# Fitting a nanobody to an archaeal THUMP domain-containing protein

The starting design is a nanobody that sits against a helix of its target, a THUMP domain-containing protein from a Thermoproteota archaeon.

Target sequence: MKTEKGILITTFRGREDDCAEEAWYIFSEIGYTDFWPEKIGMPGIVILKVSFDPIKAVEDLIKYAKDKVWGIRYILKAIPLEIITETDYEKISNAVEVLANKIEENKTYRISVTNRGSSLSSRTIIEKSAEKINRKVDLKNFDYEVIIEILGNISGISILKREQVFSLHKIREQAIKEISGQE

Starting nanobody: QVKLEESGGGSVQAGGSLRLSCAASGHIPSNYVIGWFRQVPGKEREGVARILWSVGNAWYADSVRDRFTISQDNAKNTVYLQMNSLKLEDTAIYYCTLAEGLVSLRPSPDNVWGQGTQVTVSS

Backbone model:
Amino acid sequence: MKTEKGILITTFRGREDDCAEEAWYIFSEIGYTDFWPEKIGMPGIVILKVSFDPIKAVEDLIKYAKDKVWGIRYILKAIPLEIITETDYEKISNAVEVLANKIEENKTYRISVTNRGSSLSSRTIIEKSAEKINRKVDLKNFDYEVIIEILGNISGISILKREQVFSLHKIREQAIKEISGQE
Amino acid sequence: QVKLEESGGGSVQAGGSLRLSCAASGHIPSNYVIGWFRQVPGKEREGVARILWSVGNAWYADSVRDRFTISQDNAKNTVYLQMNSLKLEDTAIYYCTLAEGLVSLRPSPDNVWGQGTQVTVSS
């Protein structure tokens, strides 16, 4: 199996170039090297190909943003992709199988599929992926989310905790809440 | 106020190499971005390569990534653009630019700009 890694970054339609350059600047300022933004021809989508741990990088981005949230203009959401593979039922389920042992025996999960530009059935992907995970499902109070992002002919797969996804909106909400509640 | 002076342009046959220089007249603060745009007459300026000053991380446009190398000499307040395997489509006026911490692929009047240096690639 080919084990490419990356970060899925969302932005405004038509601002993909600005987003890619913003991502380059921010991750460089944090101290990361050896990464490359790619535009994949989908409005509002940039993929950052990386050689380092994408989960750690997104956690560092979250820390960075807490100090500088109002300076970030184009990166709206950033989702670690632990495995990038071809869009194919078998390759996607194999990637899920590789990652499944991250979920401790007593922990729960749910599966989230976002299908952009493929004819694959999201239901079939969920069913095949669940066959690979010998853990309990909890749709509401899950410990882990199995994230499957289908992006035309490539797909990204991760198994994440809630705090391992960057959301500019959520960080801005928290910043506003802390100002209004500081006394 | 920082001024930028470019040099190193000229004419070369396709497949050849050139090295551009951009010298800053004053101190460049850390976390400033310095680099190159280019412009073909009748078209908008396009980003070529950038470097985060002092840190040294570089960014390249897709069209030049494997052929061009940007580098810095901090002691001389100078950046260099080594252009290898030059193609006809690399013919343009190359502008050095400096901007504070903001990264944009589109030109901005808020940037510091050099005077431009002509690069001409012939067959």
């Amino acid at each position: 199996m080919k084990t490419e890694k990356g970060i899925l970054i969302t932005t405004f339609r038509g601002r993909e170039d600005d987003c890619a350059e913003e991502a380059w600047y921010i991750f460089s300022e944090i101290g990361y090297t050896d990464f490359w933004p790619e535009k994949i021809g989908m409005p509002g989508i940039v993929i950052l190909k990386v050689s380092f741990d994408p989960i750690k990088a997104v956690e560092d981005l979250i820390k960075y943003a807490k100090d500088k949230v109002w300076g970030i203009r184009y990166i709206l959401k950033a989702i670690p992709l632990e495995i990038i593979t071809e869009t194919d039922y078998e390759k996607i389920s194999n990637a899920v199988e590789v990652l499944a042992n991250k979920i401790e025996e007593n922990k729960t999960y749910r599966i989230s599929v976002t299908n952009r530009g493929s004819s694959l059935s999201s239901r079939t992907i969920i069913e095949k992926s669940a066959e690979k995970i010998n853990r309990k499902v909890d749709l509401k109070n899950f410990d882990y989310e199995v994230i499957i992002e289908i992006l035309g002919n490539i797909s990204g797969i991760s198994i994440l905790k809630r705090e391992q996804v960057f959301s500019l909106h959520k960080i801005r909400e928290q910043a506003i809440k802390e100002i209004s509640g500081q006394e | 106020q920082v001024k930028l002076e470019e040099s190193g342009g000229g004419s070369v046959q396709a497949g050849g190499s050139l090295r551009l220089s951009c010298a800053a007249s004053g101190h460049i603060p850390s976390n400033y971005v310095i680099g190159w745009f280019r412009q073909v007459p009748g078209k908008e300026r396009e980003g070529v390569a950038r470097i985060l000053w002092s840190v040294g991380n570089a960014w390249y446009a897709d069209s030049v990534r494997d052929r061009f190398t940007i580098s810095q000499d901090n002691a001389k307040n100078t950046v260099y653009l080594q252009m290898n395997s030059l193609k006809l489509e690399d013919t343009a006026i190359y502008y050095c630019t400096l901007a504070e911490g903001l990264v944009s692929l589109r030109p901005s009047p808020d940037n510091v700009w050099g005077q431009g240096t002509q690069v001409t690639v012939s067959s």

Residues are numbered sequentially along each chain, without an antibody scheme. Every structure and every change in binding here comes from computation, and none has been measured.

Of the nanobody's binding loops, CDR2 makes most of the starting contact. Its Arg50 forms a salt bridge with target Glu21, its Leu52 lies across target Trp24, Tyr25 and Ser28, and its Asn57 hydrogen-bonds to target Ser28 and the backbone of Tyr32. Target Trp24 also meets binder Trp59 and hydrogen-bonds to the backbone of binder Ala58. In CDR1, Val33 rests against target Tyr25, and in CDR3, Leu105 leans on target Glu21.

## Around the target's Trp24, Tyr25 and Ser28

Problem: If you try Gly101→Ala in the binder's CDR3, what do you anticipate for binding?

Solution: Essentially no predicted change. Glycine only grazes target Tyr25, whereas alanine, with its added methyl group, settles against it. Binder Val33 loses its contact with the same tyrosine, so gain and loss may cancel. The starting design remains the current lead.

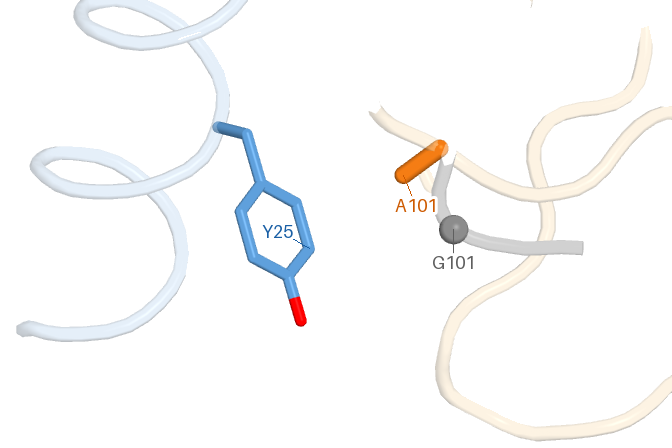
Gly101→Ala beside target Tyr25, with the old binder laid onto the new pose, the old side chain gray, the new one orange and the target blue. In every panel, a dashed line is a polar contact in that particular model; the discussion ignores those that don't recur across predictions.

Problem: Does Ala58→Glu in CDR2 weaken or strengthen binding?

Solution: Neither; predicted binding is steady. Both residues hydrogen-bond to target Trp24 through their backbone, which probably explains why a longer, charged side chain matters so little. The swap is not kept.

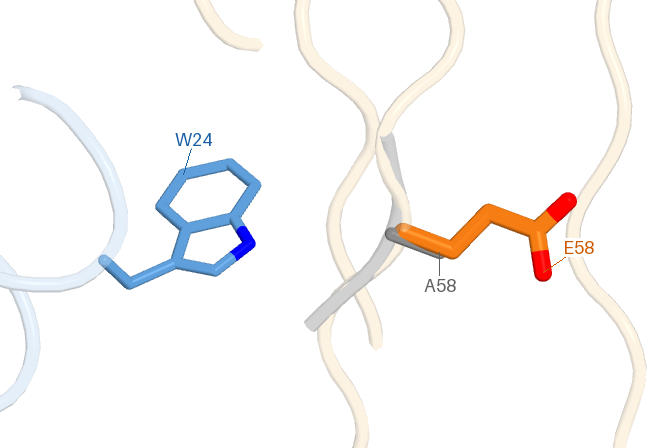
Ala58→Glu beside target Trp24.

Problem: Could Asn31→Ile + Asn57→Gly weaken the interaction?

Solution: Yes, it is predicted to. In CDR1, Asn31 only brushes target Tyr25 and Glu29, but binder Asn57 hydrogen-bonds to target Ser28 and the Tyr32 backbone. Glycine removes the side-chain amide and may loosen CDR2. That is a plausible cause, although the swaps come together and the mutant cannot be placed reliably on the target. Both are dropped.

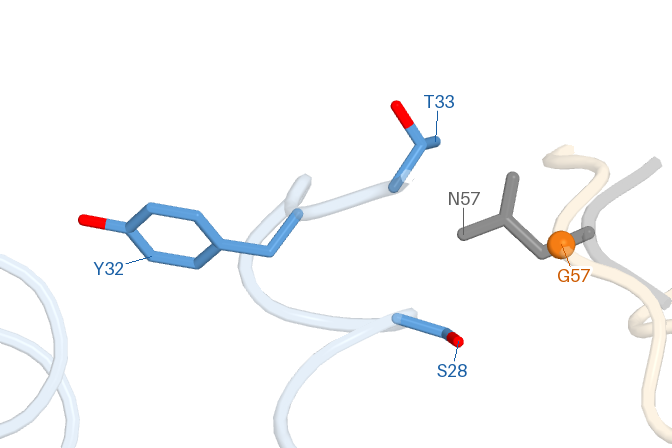
Asn57→Gly with target Ser28, Tyr32 and Thr33.

## CDR3 along the target helix

Problem: What would you expect from Val103→Pro + Ser104→Phe in the binder?

Solution: About the same computed binding. Neither original residue has a lasting contact with the target; the proline has none either, and the phenylalanine just skims target Glu21. New contacts appear elsewhere, including binder Leu102 against target Glu22, but bring no clear benefit. The current lead stays.

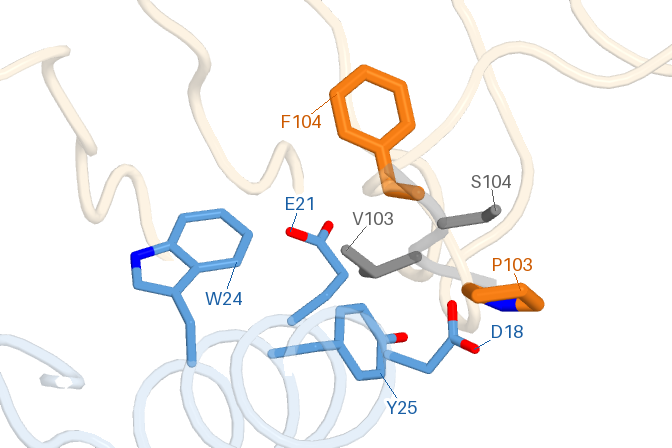
Val103→Pro + Ser104→Phe with target Asp18, Glu21, Trp24 and Tyr25.

Problem: Does Ser104→Pro alone strengthen binding or weaken it?

Solution: It weakens predicted binding and is discarded. The serine has no stable target contact to lose, and the mutant's placement is uncertain, so contacts do not explain this result. Proline restricts the backbone and removes its amide hydrogen, which may disturb the shape of CDR3 at this position.

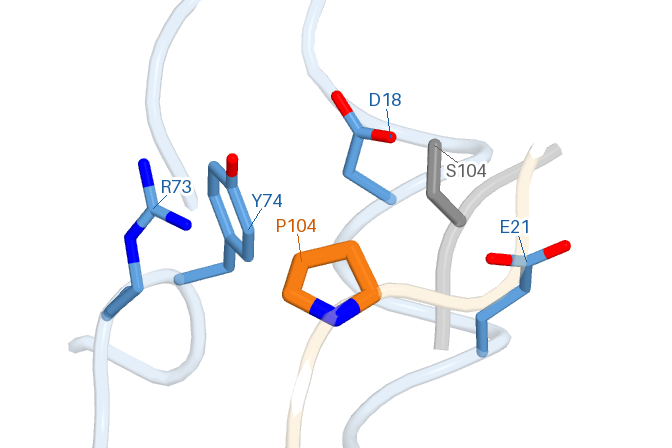
Ser104→Pro with target Asp18, Glu21, Arg73 and Tyr74.

Problem: Could Gly101→Thr loosen the nanobody's hold?

Solution: Yes, the modelled interaction is weaker. Binder Gly101 sits at the edge of target Tyr25, and with threonine there, no dependable arrangement emerges. Since alanine is tolerated, the site may have room for a methyl group but not for a branched side chain. Glycine stays.

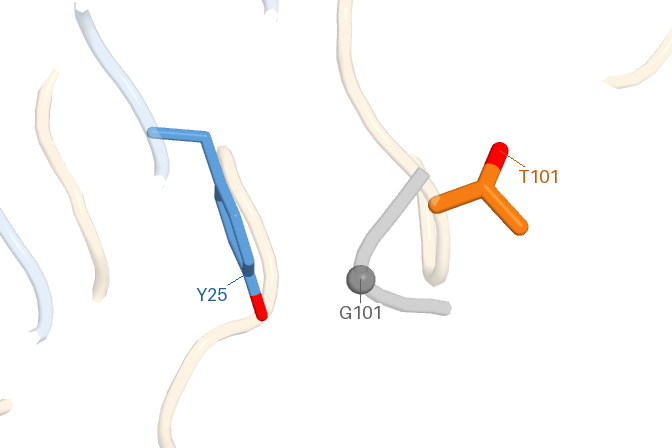
Gly101→Thr beside target Tyr25.

Problem: Suppose you put Val103→Phe + Ser104→Lys into the binder. What happens to binding?

Solution: A predicted decline. A bulky ring and a long, positive side chain replace residues that make no consistent target contact. The resulting complex is too uncertain to show whether size, charge or loop shape is responsible, and neither swap goes forward.

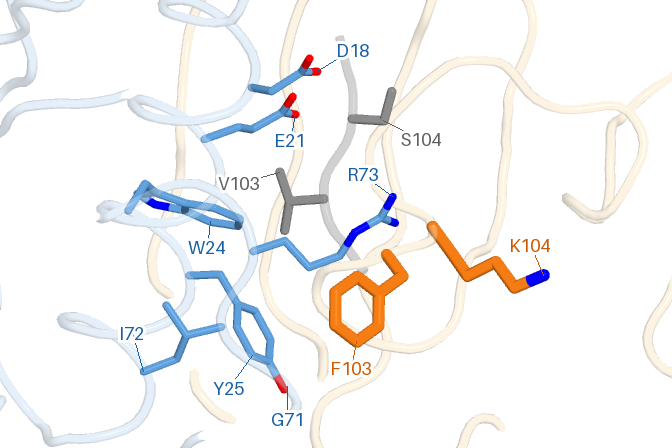
Val103→Phe + Ser104→Lys laid onto the earlier design's pose, with target residues including Glu21, Tyr25 and Arg73.

Problem: Is binding weaker or stronger with Gly101→Leu?

Solution: Weaker, by the prediction. Leucine might seem a good hydrophobic partner for target Tyr25, which glycine hardly reaches, yet the mutant finds no convincing position. Taken with alanine and threonine, this suggests that binder position 101 needs to stay small whatever its polarity. The swap is set aside.

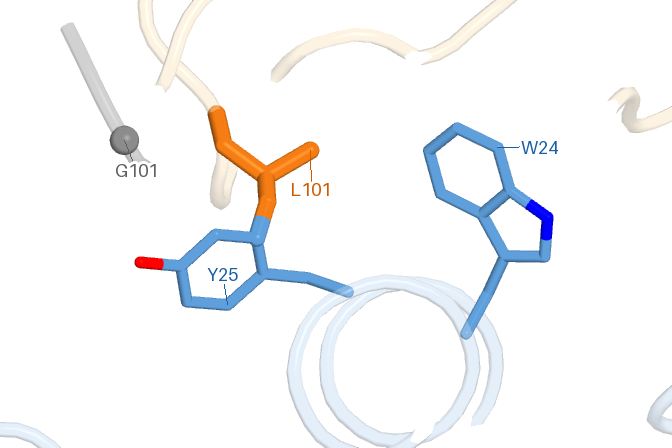
Gly101→Leu with target Trp24 and Tyr25.

Problem: Might Ala58→Ser + Leu105→Phe weaken the interaction?

Solution: Yes, weaker binding is expected. In the current lead, binder Ala58 bonds to target Trp24 through its backbone and binder Leu105 lies against target Glu21; the mutant's contacts cannot be read with confidence. Because position 58 accepts glutamate, suspicion falls on the rigid ring at 105, though the pair cannot prove it. The starting design is still the current lead.

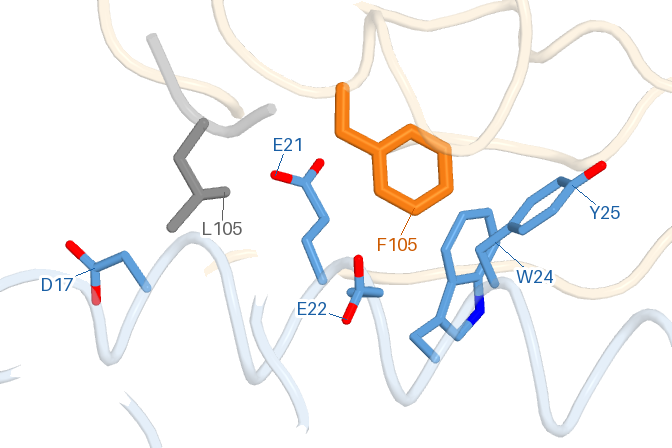
Leu105→Phe laid onto the earlier design's pose, with target Asp17, Glu21, Glu22, Trp24 and Tyr25.

## The helix face from Glu21 to Glu29

Problem: If you try Leu52→Phe + Val55→Thr in CDR2, what outcome do you anticipate?

Solution: An improvement in predicted binding. Binder Phe52 keeps leucine's contacts with target Trp24, Tyr25 and Ser28 and extends to Glu29. Binder Thr55 lightly touches target Ser28 and Thr33, where valine has no regular contact. The backbone of binder Gly101 also gains a hydrogen bond to target Tyr25, although binder Asn57 stops packing against target Ser28.

A broad aromatic ring plausibly suits this aromatic stretch of helix, but the credit belongs to the pair. This mutant becomes the current lead.

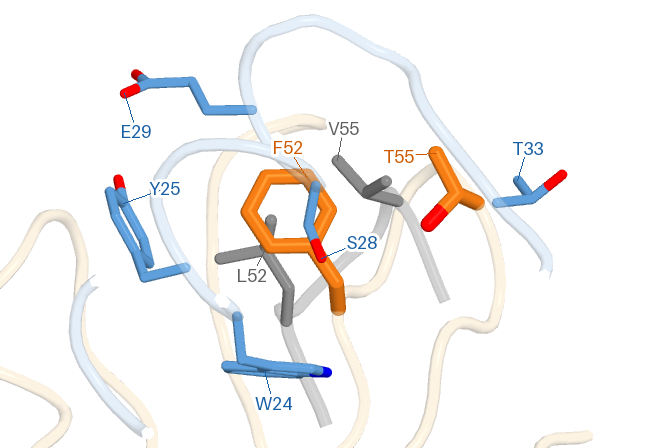
Leu52→Phe + Val55→Thr with target Trp24, Tyr25, Ser28, Glu29 and Thr33.

Problem: Does Val103→Ser + Ser104→Ala in CDR3 weaken or strengthen binding?

Solution: It strengthens modelled binding. Neither new residue holds on to the target, and the faint touch that binder Ser104 makes with target Tyr25 in the current lead disappears. Next door, however, binder Leu102 gains a hydrophobic contact with target Ile26. The effect may be indirect, with small side chains letting the loop settle more favorably. Both swaps are carried forward.

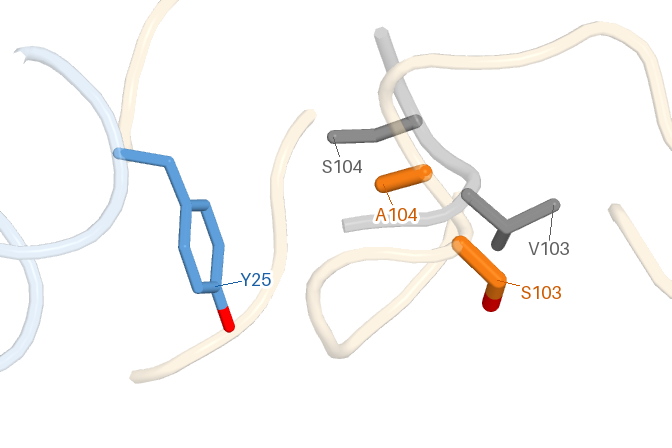
Val103→Ser + Ser104→Ala with target Tyr25.

Problem: Could Arg50→Lys in CDR2 weaken the interaction?

Solution: Unlikely; it is predicted to strengthen it. Like arginine in the current lead, lysine forms a salt bridge with target Glu21 and lies against target Trp24, so its own contacts do not explain the gain. Binder Leu105 now reaches target Glu22, hinting that the slimmer positive group allows a closer fit nearby. Lys50 joins the current lead.

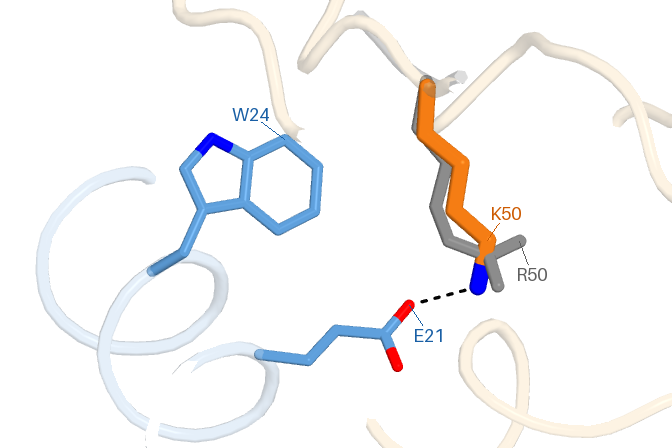
Arg50→Lys with target Glu21 and Trp24.

Problem: What would you anticipate from Phe52→Leu + Leu105→Phe in the binder?

Solution: A large decline in computed binding. Binder position 52 loses target Trp24, and position 105 loses target Glu22. Binder Val33 and Lys50 also come away from that tryptophan, and the hydrogen bond from binder Gly101 to target Tyr25 is gone. A new contact between binder Arg65 and target Trp36 evidently does not compensate.

The fit around the target's aromatic pair seems to loosen, though we cannot divide the blame between the swaps. Neither is kept.

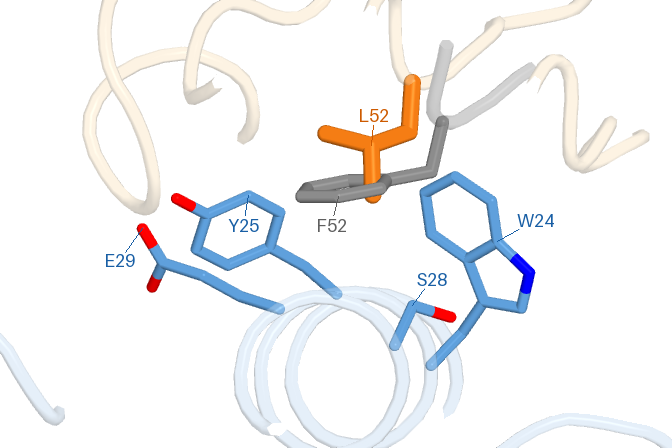
Phe52→Leu with target Trp24, Tyr25, Ser28 and Glu29.

Problem: Does Trp59→Val in CDR2 make binding weaker or stronger?

Solution: Far weaker, in the prediction. Binder Trp59 spreads its large ring system over target Glu21 and Trp24, and with valine there is no trustworthy bound arrangement. Valine is hydrophobic too, but is probably too short to cover that surface. The current lead keeps its tryptophan.

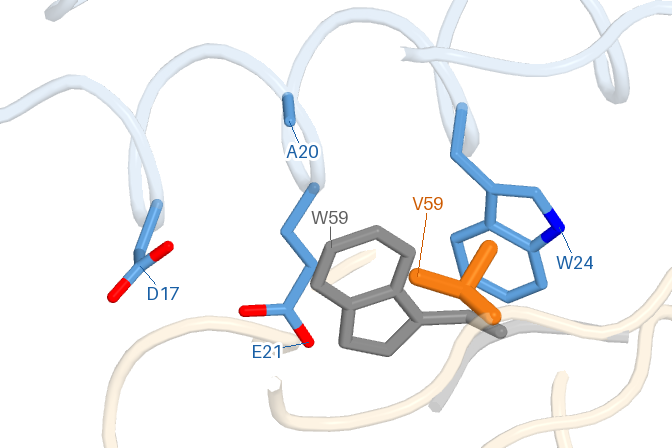
Trp59→Val laid onto the earlier design's pose, with target Asp17, Ala20, Glu21 and Trp24.

Problem: Could Lys50→Arg + Phe52→Lys weaken the interaction?

Solution: Yes, predicted binding falls sharply, and the mutant has no well-defined position on the target. Arginine at binder position 50 can pair with target Glu21, though we have seen it do less well than lysine. At binder position 52, a flexible, charged chain replaces the ring covering target Trp24 and Tyr25. That probably adds to the loss, even with target Glu29 nearby. Both swaps are rejected.

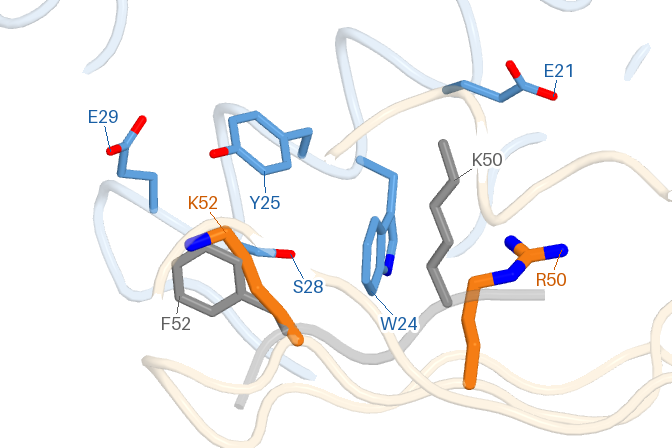
Lys50→Arg + Phe52→Lys with target Glu21, Trp24, Tyr25, Ser28 and Glu29.

## The whole interface

The best design carries Arg50→Lys + Leu52→Phe + Val55→Thr + Val103→Ser + Ser104→Ala. It is predicted to bind far better than the starting nanobody, and its interface is modelled with confidence.

Final nanobody: QVKLEESGGGSVQAGGSLRLSCAASGHIPSNYVIGWFRQVPGKEREGVAKIFWSTGNAWYADSVRDRFTISQDNAKNTVYLQMNSLKLEDTAIYYCTLAEGLSALRPSPDNVWGQGTQVTVSS

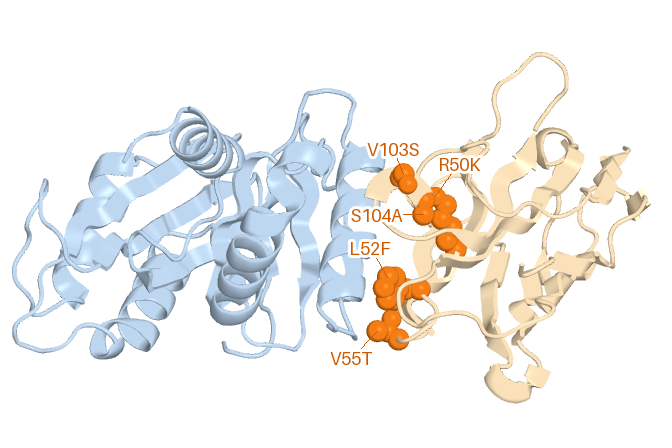
The final complex, with the target pale blue, the binder pale orange and the side chains that differ from the start as orange spheres.

What does this target want from a binder? The predictions favor broad coverage of its Trp24 and Tyr25, with aromatic rings at binder positions 52 and 59 and binder Val33 alongside. Opposite target Glu21, they prefer lysine to arginine at binder position 50. They also favor keeping binder Asn57, with its hydrogen bonds to target Ser28 and the Tyr32 backbone, while binder Thr55 rests against target Thr33.

In CDR3, the favored design has glycine at 101, its backbone bonded to target Tyr25, and small residues at 103 and 104. The flanking leucines do much of the packing: binder Leu102 against target Tyr25, Ile26, Gly71 and Ile72, and binder Leu105 against target Glu21, Glu22 and Tyr25.

On the binder, the predictions argue against branched side chains at 101, proline at 104 and a short side chain at 59. Glycine at 57, lysine at 52, phenylalanine at 105 and Phe103 with Lys104 also look best avoided, though that evidence comes only from paired swaps.